# Nanobody mutations against an archaeal SAM-dependent methyltransferase

Target, a SAM-dependent methyltransferase from Archaea: MSYPQVPFVPTPLSVVRKMLELAELKPGEVLYDLGCGDGRIIIMAAKEFGARAVGIELRKDLVEQCIKEVKRQGLEDKITVIHGNFFDINVGEADVVTLYLLTSVNEKLKPKLEKELRSGARVVSHDFEVVGWKPLRVESIYDQWRSHKIYLYRVP

Starting nanobody, numbered sequentially: QVQLVESGGGMVQPGGSLRLSCAASGFTFSDYVMHWVRRAPGKGPEWVSTIMSYGSSTSYADSVEGRFTISRDNAKNTLYLQMNSLKPEDTALYYCAKADPLYGGQYKLYWGQGTQVTVSS

Predicted starting complex, target first:
Amino acid sequence: MSYPQVPFVPTPLSVVRKMLELAELKPGEVLYDLGCGDGRIIIMAAKEFGARAVGIELRKDLVEQCIKEVKRQGLEDKITVIHGNFFDINVGEADVVTLYLLTSVNEKLKPKLEKELRSGARVVSHDFEVVGWKPLRVESIYDQWRSHKIYLYRVP
Amino acid sequence: QVQLVESGGGMVQPGGSLRLSCAASGFTFSDYVMHWVRRAPGKGPEWVSTIMSYGSSTSYADSVEGRFTISRDNAKNTLYLQMNSLKPEDTALYYCAKADPLYGGQYKLYWGQGTQVTVSS
């Protein structure tokens, strides 16, 4: 393969599955994915883990794409897709929150998560720490391009 | 604009050492997880090492663990790879890389032009 300068690379489903497994996501629990994109996390959460899932996404085109895929798979009773800014949306019902956001965004989210999430809720971050929180586990997954780091946190 | 500029490569004998540097600009370096990736002649890219945004955690490919040390200086926007006990199989073009999250299903990968490391008798 030639050496690409700026490739777009899909996040492997194995990484997504590992995030949900580390969170110990159980049937009937509620997962929030902050910046859900094409919805692969919320769909796997509902379809494979039996969870209810909420995806929050700022881009309207991705929300519309995600809603169509949720409907196509018959998961409307398990999945809600919200067009909005996740800073403006209460996440207090979540048992698990998934993040793939820059460290600086996680820093801004930290007081919101501390205020809104109940004790025992889990936060799982792909690649990027929540600085100042001590992770319960940090796991690495290698694919052909790079290592992916997954941080597991529990709200005290 | 994102720039990643690798340096410090060269020719060394087996058992030798080299220290690679990667100068970063055009983005907030301390926000990003950074990686070293290498490409040997006739082979695809191989992940070497990863360091987290504040240097709190590192990881290595099995083939280099114990011999290579990744580090970063966020004040200088610089990533490093200390390579010790070099072997002929470490011969490769070495790149530093970063991954930008776009949303939950995709990321954008950036890397520089690389620096050549050649280990031979």
């Amino acid at each position: 393969m030639s050496y690409p300068q700026v490739p777009f690379v899909p996040t492997p489903l194995s990484v997504v599955r590992k995030m949900l497994e580390l969170a110990e996501l159980k049937p009937g629990e509620v997962l929030y994915d902050l910046g859900c994109g094409d919805g692969r996390i919320i769909i796997m959460a509902a379809k494979e883990f039996g969870a209810r899932a909420v995806g929050i996404e700022l881009r309207k085109d991705l929300v519309e794409q995600c809603i169509k895929e949720v409907k196509r798979q018959g998961l409307e009773d398990k999945i809600t897709v919200i067009h909005g800014n996740f800073f403006d949306i209460n996440v207090g019902e979540a048992d698990v929150v998934t993040l793939y956001l820059l460290t600086s965004v996680n820093e801004k989210l930290k007081p919101k998560l501390e205020k809104e999430l109940r004790s025992g809720a889990r936060v799982v971050s792909h690649d990027f720490e929540v600085v100042g929180w001590k992770p319960l586990r940090v796991e690495s997954i290698y694919d052909q391009w790079r290592s992916h780091k997954i941080y597991l946190y529990r709200v005290p | 604009q994102v720039q990643l500029v690798e340096s410090g490569g060269g020719m060394v004998q087996p058992g030798g050492s080299l220290r690679l540097s990667c100068a970063a600009s055009g983005f907030t370096f301390s926000d990003y997880v950074m990686h070293w990736v290498r490409r040997a002649p006739g082979k695809g890219p191989e992940w070497v090492s990863t360091i987290m945004s504040y240097g709190s955690s590192t990881s290595y490919a099995d083939s280099v663990e114990g011999r290579f040390t990744i580090s970063r200086d966020n004040a200088k926007n610089t990533l490093y790879l200390q390579m010790n006990s070099l072997k002929p199989e470490d011969t490769a073009l070495y790149y530093c890389a970063k991954a930008d999250p776009l949303y939950g299903g995709q990321y954008k990968l950036y890397w520089g032009q690389g620096t050549q490391v050649t280990v031979s008798s």

All structures and binding changes here are computed predictions, not measurements.

## Y54N, G104E and Y107F

Predicted affinity decreases with Y54N, G104E and Y107F. In the starting design, our first reference, binder Y54 rests against target T103 and V131, G104 hydrogen-bonds to target G35, and Y107 nestles among target V9, Y100, R146 and H148. The mutant has no reliable pose, leaving the cause open.

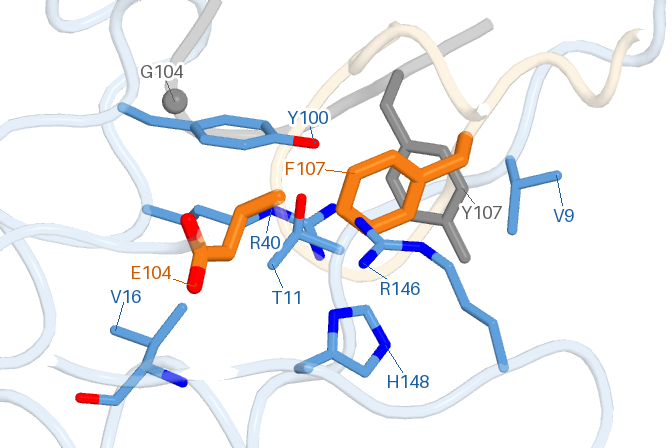
Y107F and G104E overlaid on the reference pose near target T11, R40 and Y100, with old side chains gray, new ones orange and target residues blue. Here and below, any dashes link polar atoms that lie close in one sampled model; the discussion ignores those that don't recur across predictions.

## S53Y and Y107F

The calculation disfavors S53Y with Y107F. A bulky ring replaces the serine that hydrogen-bonds to target T103, while binder position 107 loses its hydroxyl. Either could matter, but the modelled complex is too uncertain to tell.

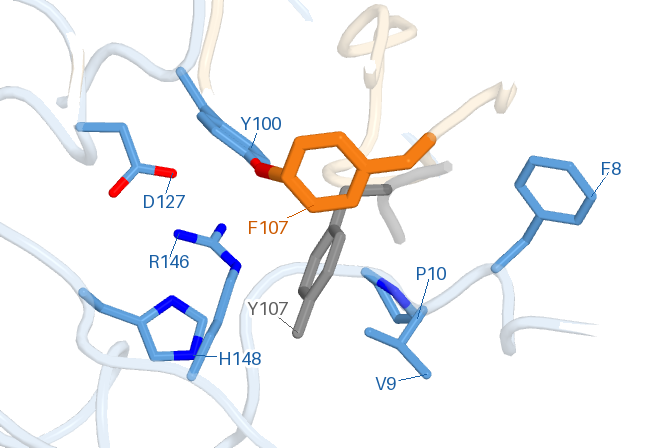
Y107F among target V9, Y100, R146 and H148.

## V33Y and L109I

V33Y with L109I is expected to hurt. Binder V33 fits against target D127 and F128, and L109 against target P7 and W145. Extra bulk or shifted branching may spoil these fits, though no dependable pose confirms it.

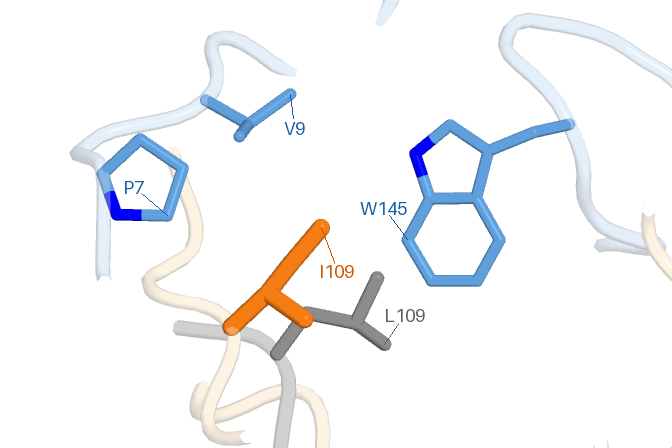
L109I beside target P7, V9 and W145.

## D31T, G105T and Y107W

Together, D31T, G105T and Y107W lower predicted affinity. In the reference, binder D31 hydrogen-bonds to target S104, and G105 pairs backbones with target T11. Larger residues may crowd CDR3, the third binding loop, but their placement is unresolved.

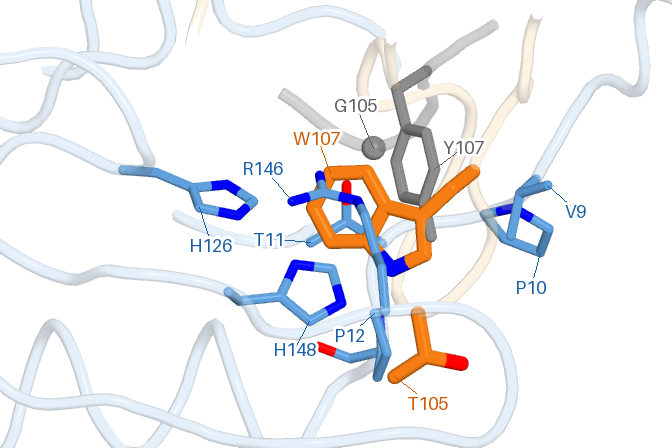
Y107W and G105T overlaid on the reference pose near target V9, T11 and R146.

## M52N and Q106G

Predicted affinity increases greatly with M52N and Q106G, making this mutant the reference. Binder position 52 trades packing against target D127, K149 and Y151 for a hydrogen bond to target E129, a natural partner for asparagine's amide. Position 106 gives up contact with target F8 but bonds through its backbone to target T11, perhaps aided by glycine's flexibility. Binder Y54 also gains a bond to target E107. Neither mutation can be credited alone.

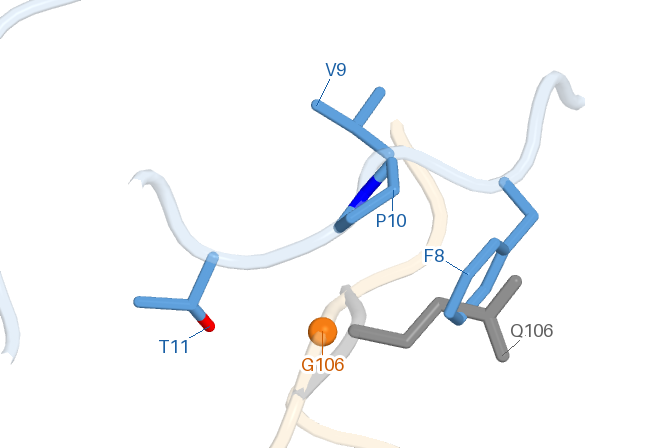
Q106G alongside target F8 through T11.

## P101V and G106Q

P101V with G106Q is strongly disfavored by the calculation. Valine keeps proline's contacts with target Y100, L102 and F128, but lacks its backbone-restraining ring. Binder position 106 loses its bond to target T11, and Y107 its packing against target Y100, suggesting a less well seated loop.

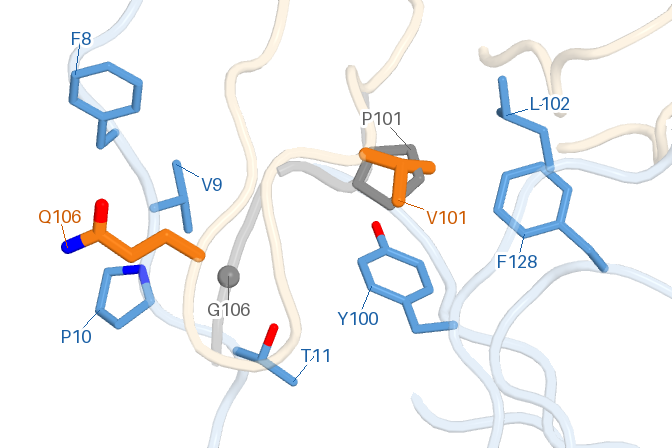
P101V and G106Q near target T11, Y100, L102 and F128.

## Y107L and L109R

Y107L and L109R sharply decrease predicted affinity. They remove the ring lying against target Y100, R146 and H148, and put a charge where leucine meets target W145. Lost hydrophobic packing is plausible, although the mutant cannot be placed confidently.

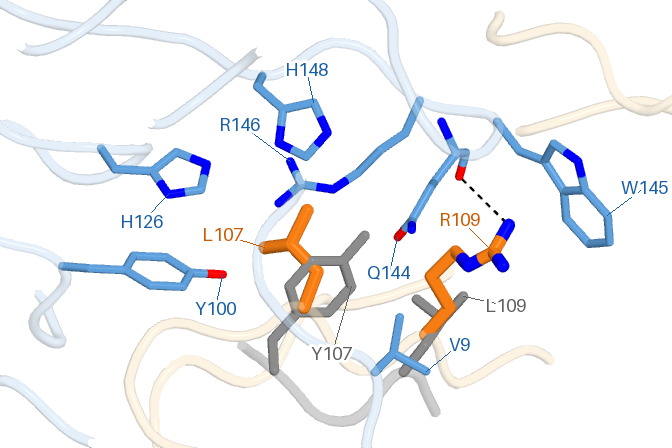
Y107L and L109R near target Y100, W145 and R146.

## S53T and Y54W

S53T with Y54W is expected to hurt considerably. Tryptophan still touches target V131, but the two positions lose their hydrogen bonds to target T103 and E107. Binder D31 also loses its bond to the backbone of target S104. Even chemically similar replacements may be too bulky here.

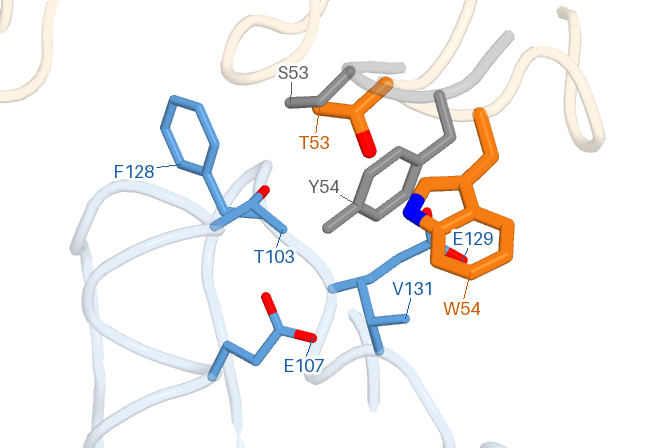
Y54W and S53T beside target T103, E107 and V131.

## G104S and G106Q

The calculation favors G104S with G106Q, and both enter the reference. Where glycine only grazed target G37, binder S104 hydrogen-bonds to target T11, D33, G35 and C36 and touches target I41. A small hydroxyl-bearing residue seems well suited to this polar niche. Binder Q106 regains contact with target F8 and this time keeps the backbone bond to target T11, so it may contribute too.

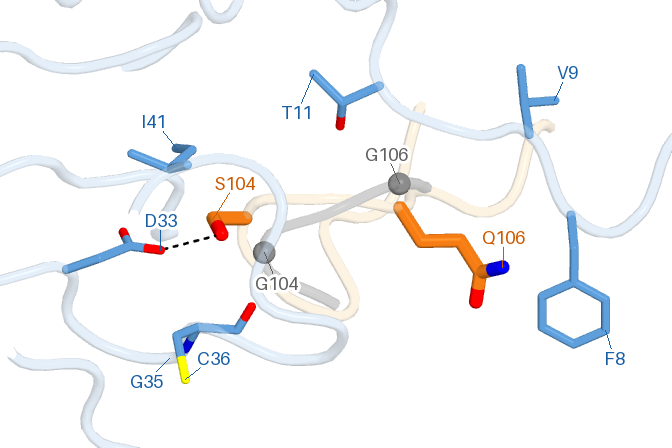
G104S and G106Q near target F8, T11, D33 and G35.

## D31N, Y54R and P101S

Predicted affinity falls steeply with D31N, Y54R and P101S. Binder position 31 loses its hydrogen bonds to target S104. Arginine exchanges packing against target T103 and V131 for a salt bridge with target E129, while serine bonds to target Y100 but leaves target L102 and F128. The new polar contacts apparently cannot repay the losses.

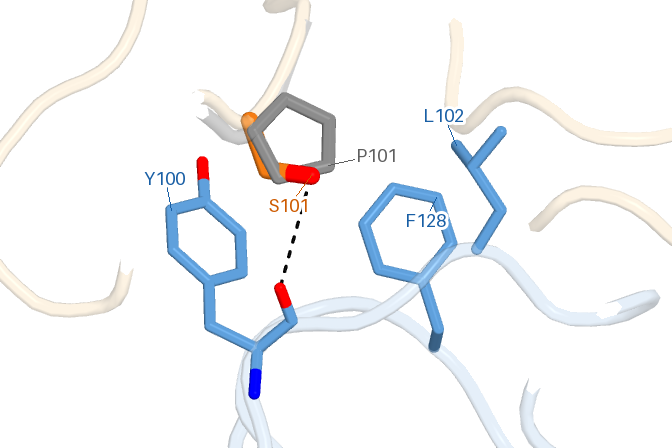
P101S beside target Y100, L102 and F128.

## S59R and Y107D

S59R with Y107D is heavily disfavored by the calculation. Arginine brings positive charge near target K149, which serine only brushed, and aspartate cannot supply tyrosine's broad packing surface. Both explanations are tentative without a trustworthy pose.

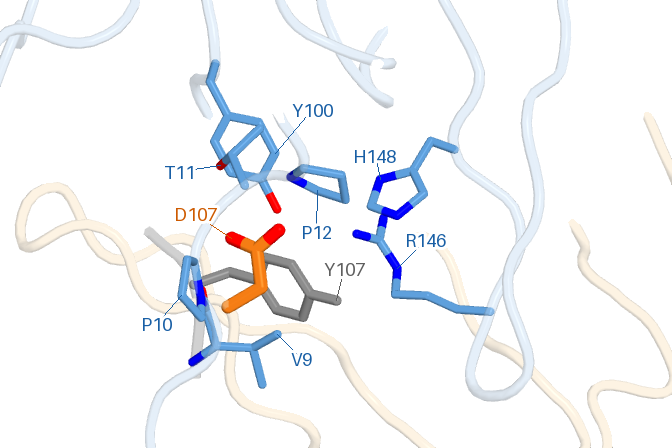
Y107D overlaid on the reference pose near target V9, Y100 and R146.

## Y32F, T58W and P101L

Y32F, T58W and P101L are expected to hurt badly. Binder Y32 and P101 both lean on target L102, while T58 skims target K149. The replacements are all hydrophobic, so shape may be at issue, but the uncertain structure cannot settle this.

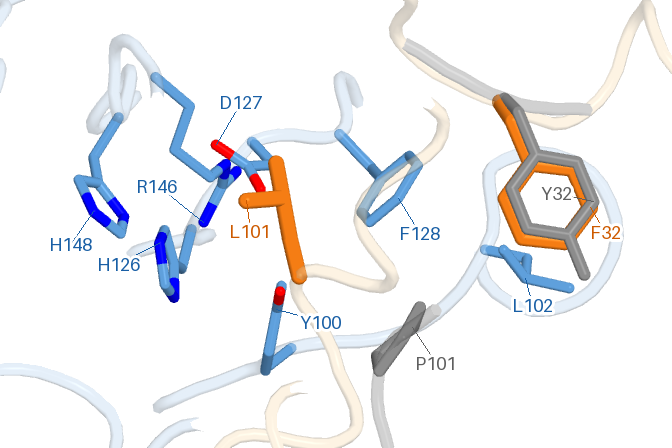
P101L and Y32F overlaid on the reference pose near target Y100, L102 and F128.

## Y103G, Q106G and K108E

Predicted affinity increases with Y103G, Q106G and K108E, and all are carried forward. Binder position 103 sheds its packing against target C36, G37, D38 and L62. Positions 106 and 108 leave target F8, with G106 still bonded to target T11 and E108 now meeting target P4. Binder Q1 and V2 gain contacts at target M1 and S2, while H35 loses its bond to target R146. Added flexibility may help the binder accommodate the target's N-terminal segment, but the contacts do not clearly explain the gain.

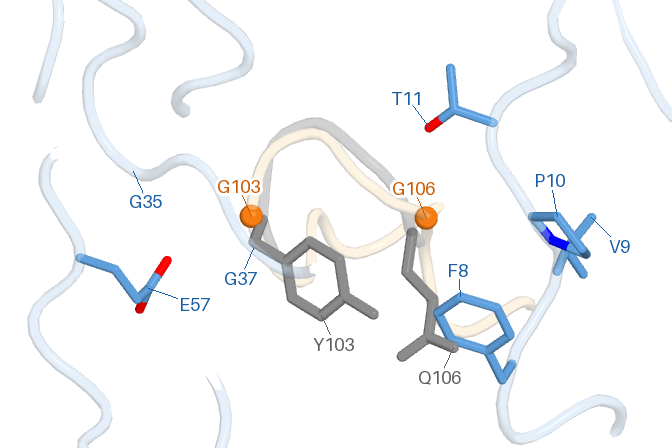
Y103G and Q106G near target F8, T11 and G37.

## V33K and A99Y

The calculation strongly disfavors V33K with A99Y. Compact binder side chains against target D127, F128 and R146 give way to much larger ones. Crowding could outweigh any attraction between lysine and target D127, though no reliable pose emerges.

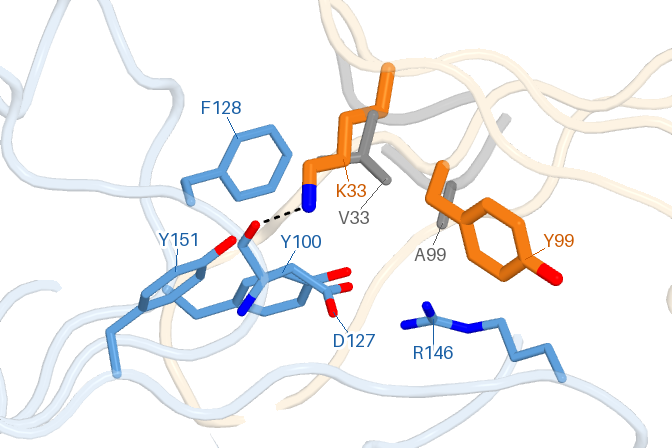
V33K and A99Y beside target D127, F128 and R146.

## Y32W, G105I and G106Q

Y32W, G105I and G106Q bring a large drop in predicted affinity. Both binder glycines bond through their backbones to target T11, and G105 also to target R40. Side chains might distort this turn, or tryptophan might fit target L102 poorly; the new geometry is uncertain.

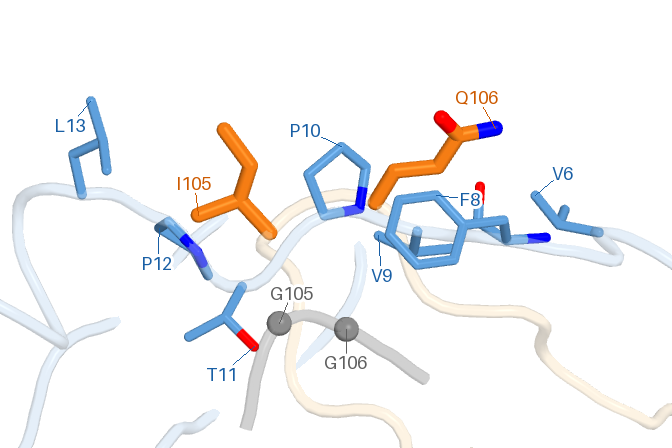
G105I and G106Q overlaid on the reference pose along target F8 through L13.

## N52M, G106Q and Y107T

N52M, G106Q and Y107T are expected to hurt substantially. Methionine cannot reproduce asparagine's bond to target E129, and threonine is probably too short to replace binder Y107, which both contacts and hydrogen-bonds to target R146. No confident structure is available to check this.

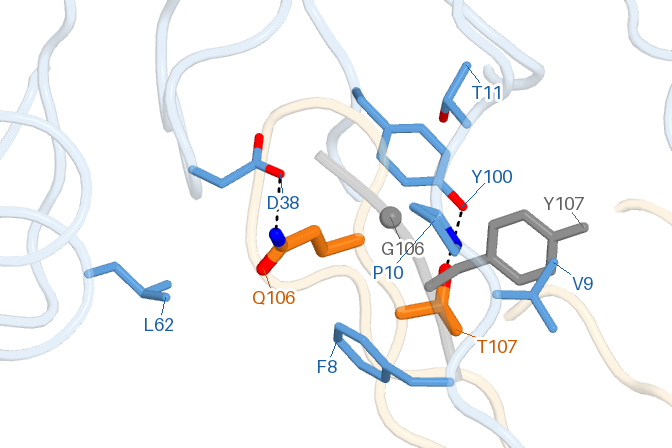
Y107T and G106Q near target V9, T11 and Y100.

## S104Y and G106Q

Predicted affinity decreases sharply with S104Y and G106Q. Tyrosine reaches target V16, M19 and H126 but forfeits serine's bond to target D33. Glutamine touches target F8, yet both positions lose their backbone bonds to target T11. Extra packing seems a poor substitute for this polar network.

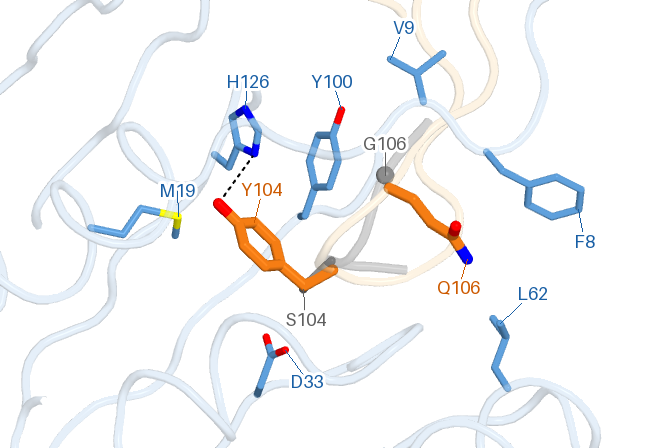
S104Y and G106Q near target F8, M19, D33 and H126.

## T50N, G103E and G106M

T50N, G103E and G106M are disfavored by the calculation. Binder position 50 makes little contact either way. Methionine adds packing against target F8 and V9, but glutamate sits near the like charge of target D38. That repulsion, or the contacts lost by binder Q1 and V2, may explain the result.

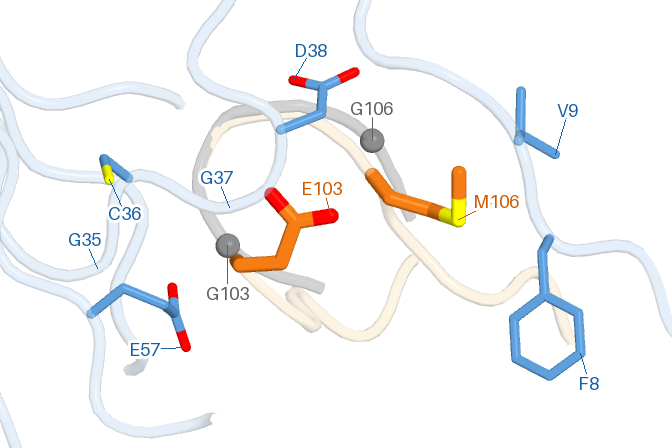
G106M and G103E near target F8, V9 and D38.

## The final design and what the target wants

The best design carries M52N, Y103G, G104S, Q106G and K108E, and its predicted affinity is far above that of the start.

Final nanobody: QVQLVESGGGMVQPGGSLRLSCAASGFTFSDYVMHWVRRAPGKGPEWVSTINSYGSSTSYADSVEGRFTISRDNAKNTLYLQMNSLKPEDTALYYCAKADPLGSGGYELYWGQGTQVTVSS

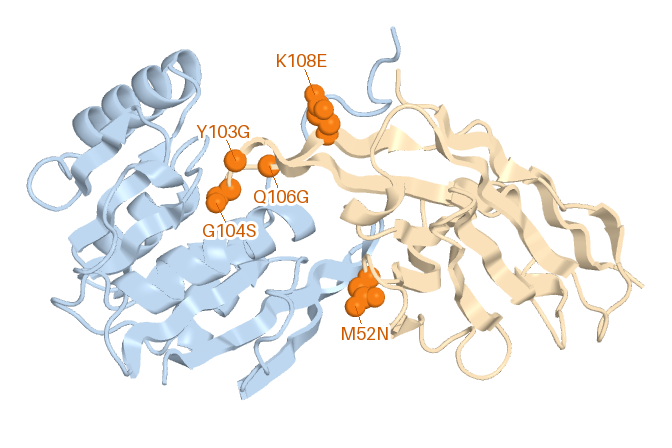
The final complex, with the target pale blue, the binder pale orange and side chains that differ from the start as orange spheres.

Because mutations come in groups, preferences at single positions are inferences. The predictions favor a CDR3 whose backbone bonds along target Q5 to T11, with small residues at binder positions 103 to 106. Serine at 104 reaches target D33, and glycine suits the others, although glutamine at 106 also appears in a favored mutant. Around this turn, they favor binder P101 against target Y100 and F128, Y107 against target R146 and H148, and hydrophobic L109 against target W145, supported by framework W47 and W111.

Elsewhere on the binder, the predictions favor compact V33 and A99, aromatic Y32 and Y54, and short polar D31, N52 and S53, which bond to target S104, E129 and T103 respectively. They argue against replacing binder P101 or Y107, adding large side chains at binder positions 33, 53, 104 or 105, and placing negative charge beside target D38.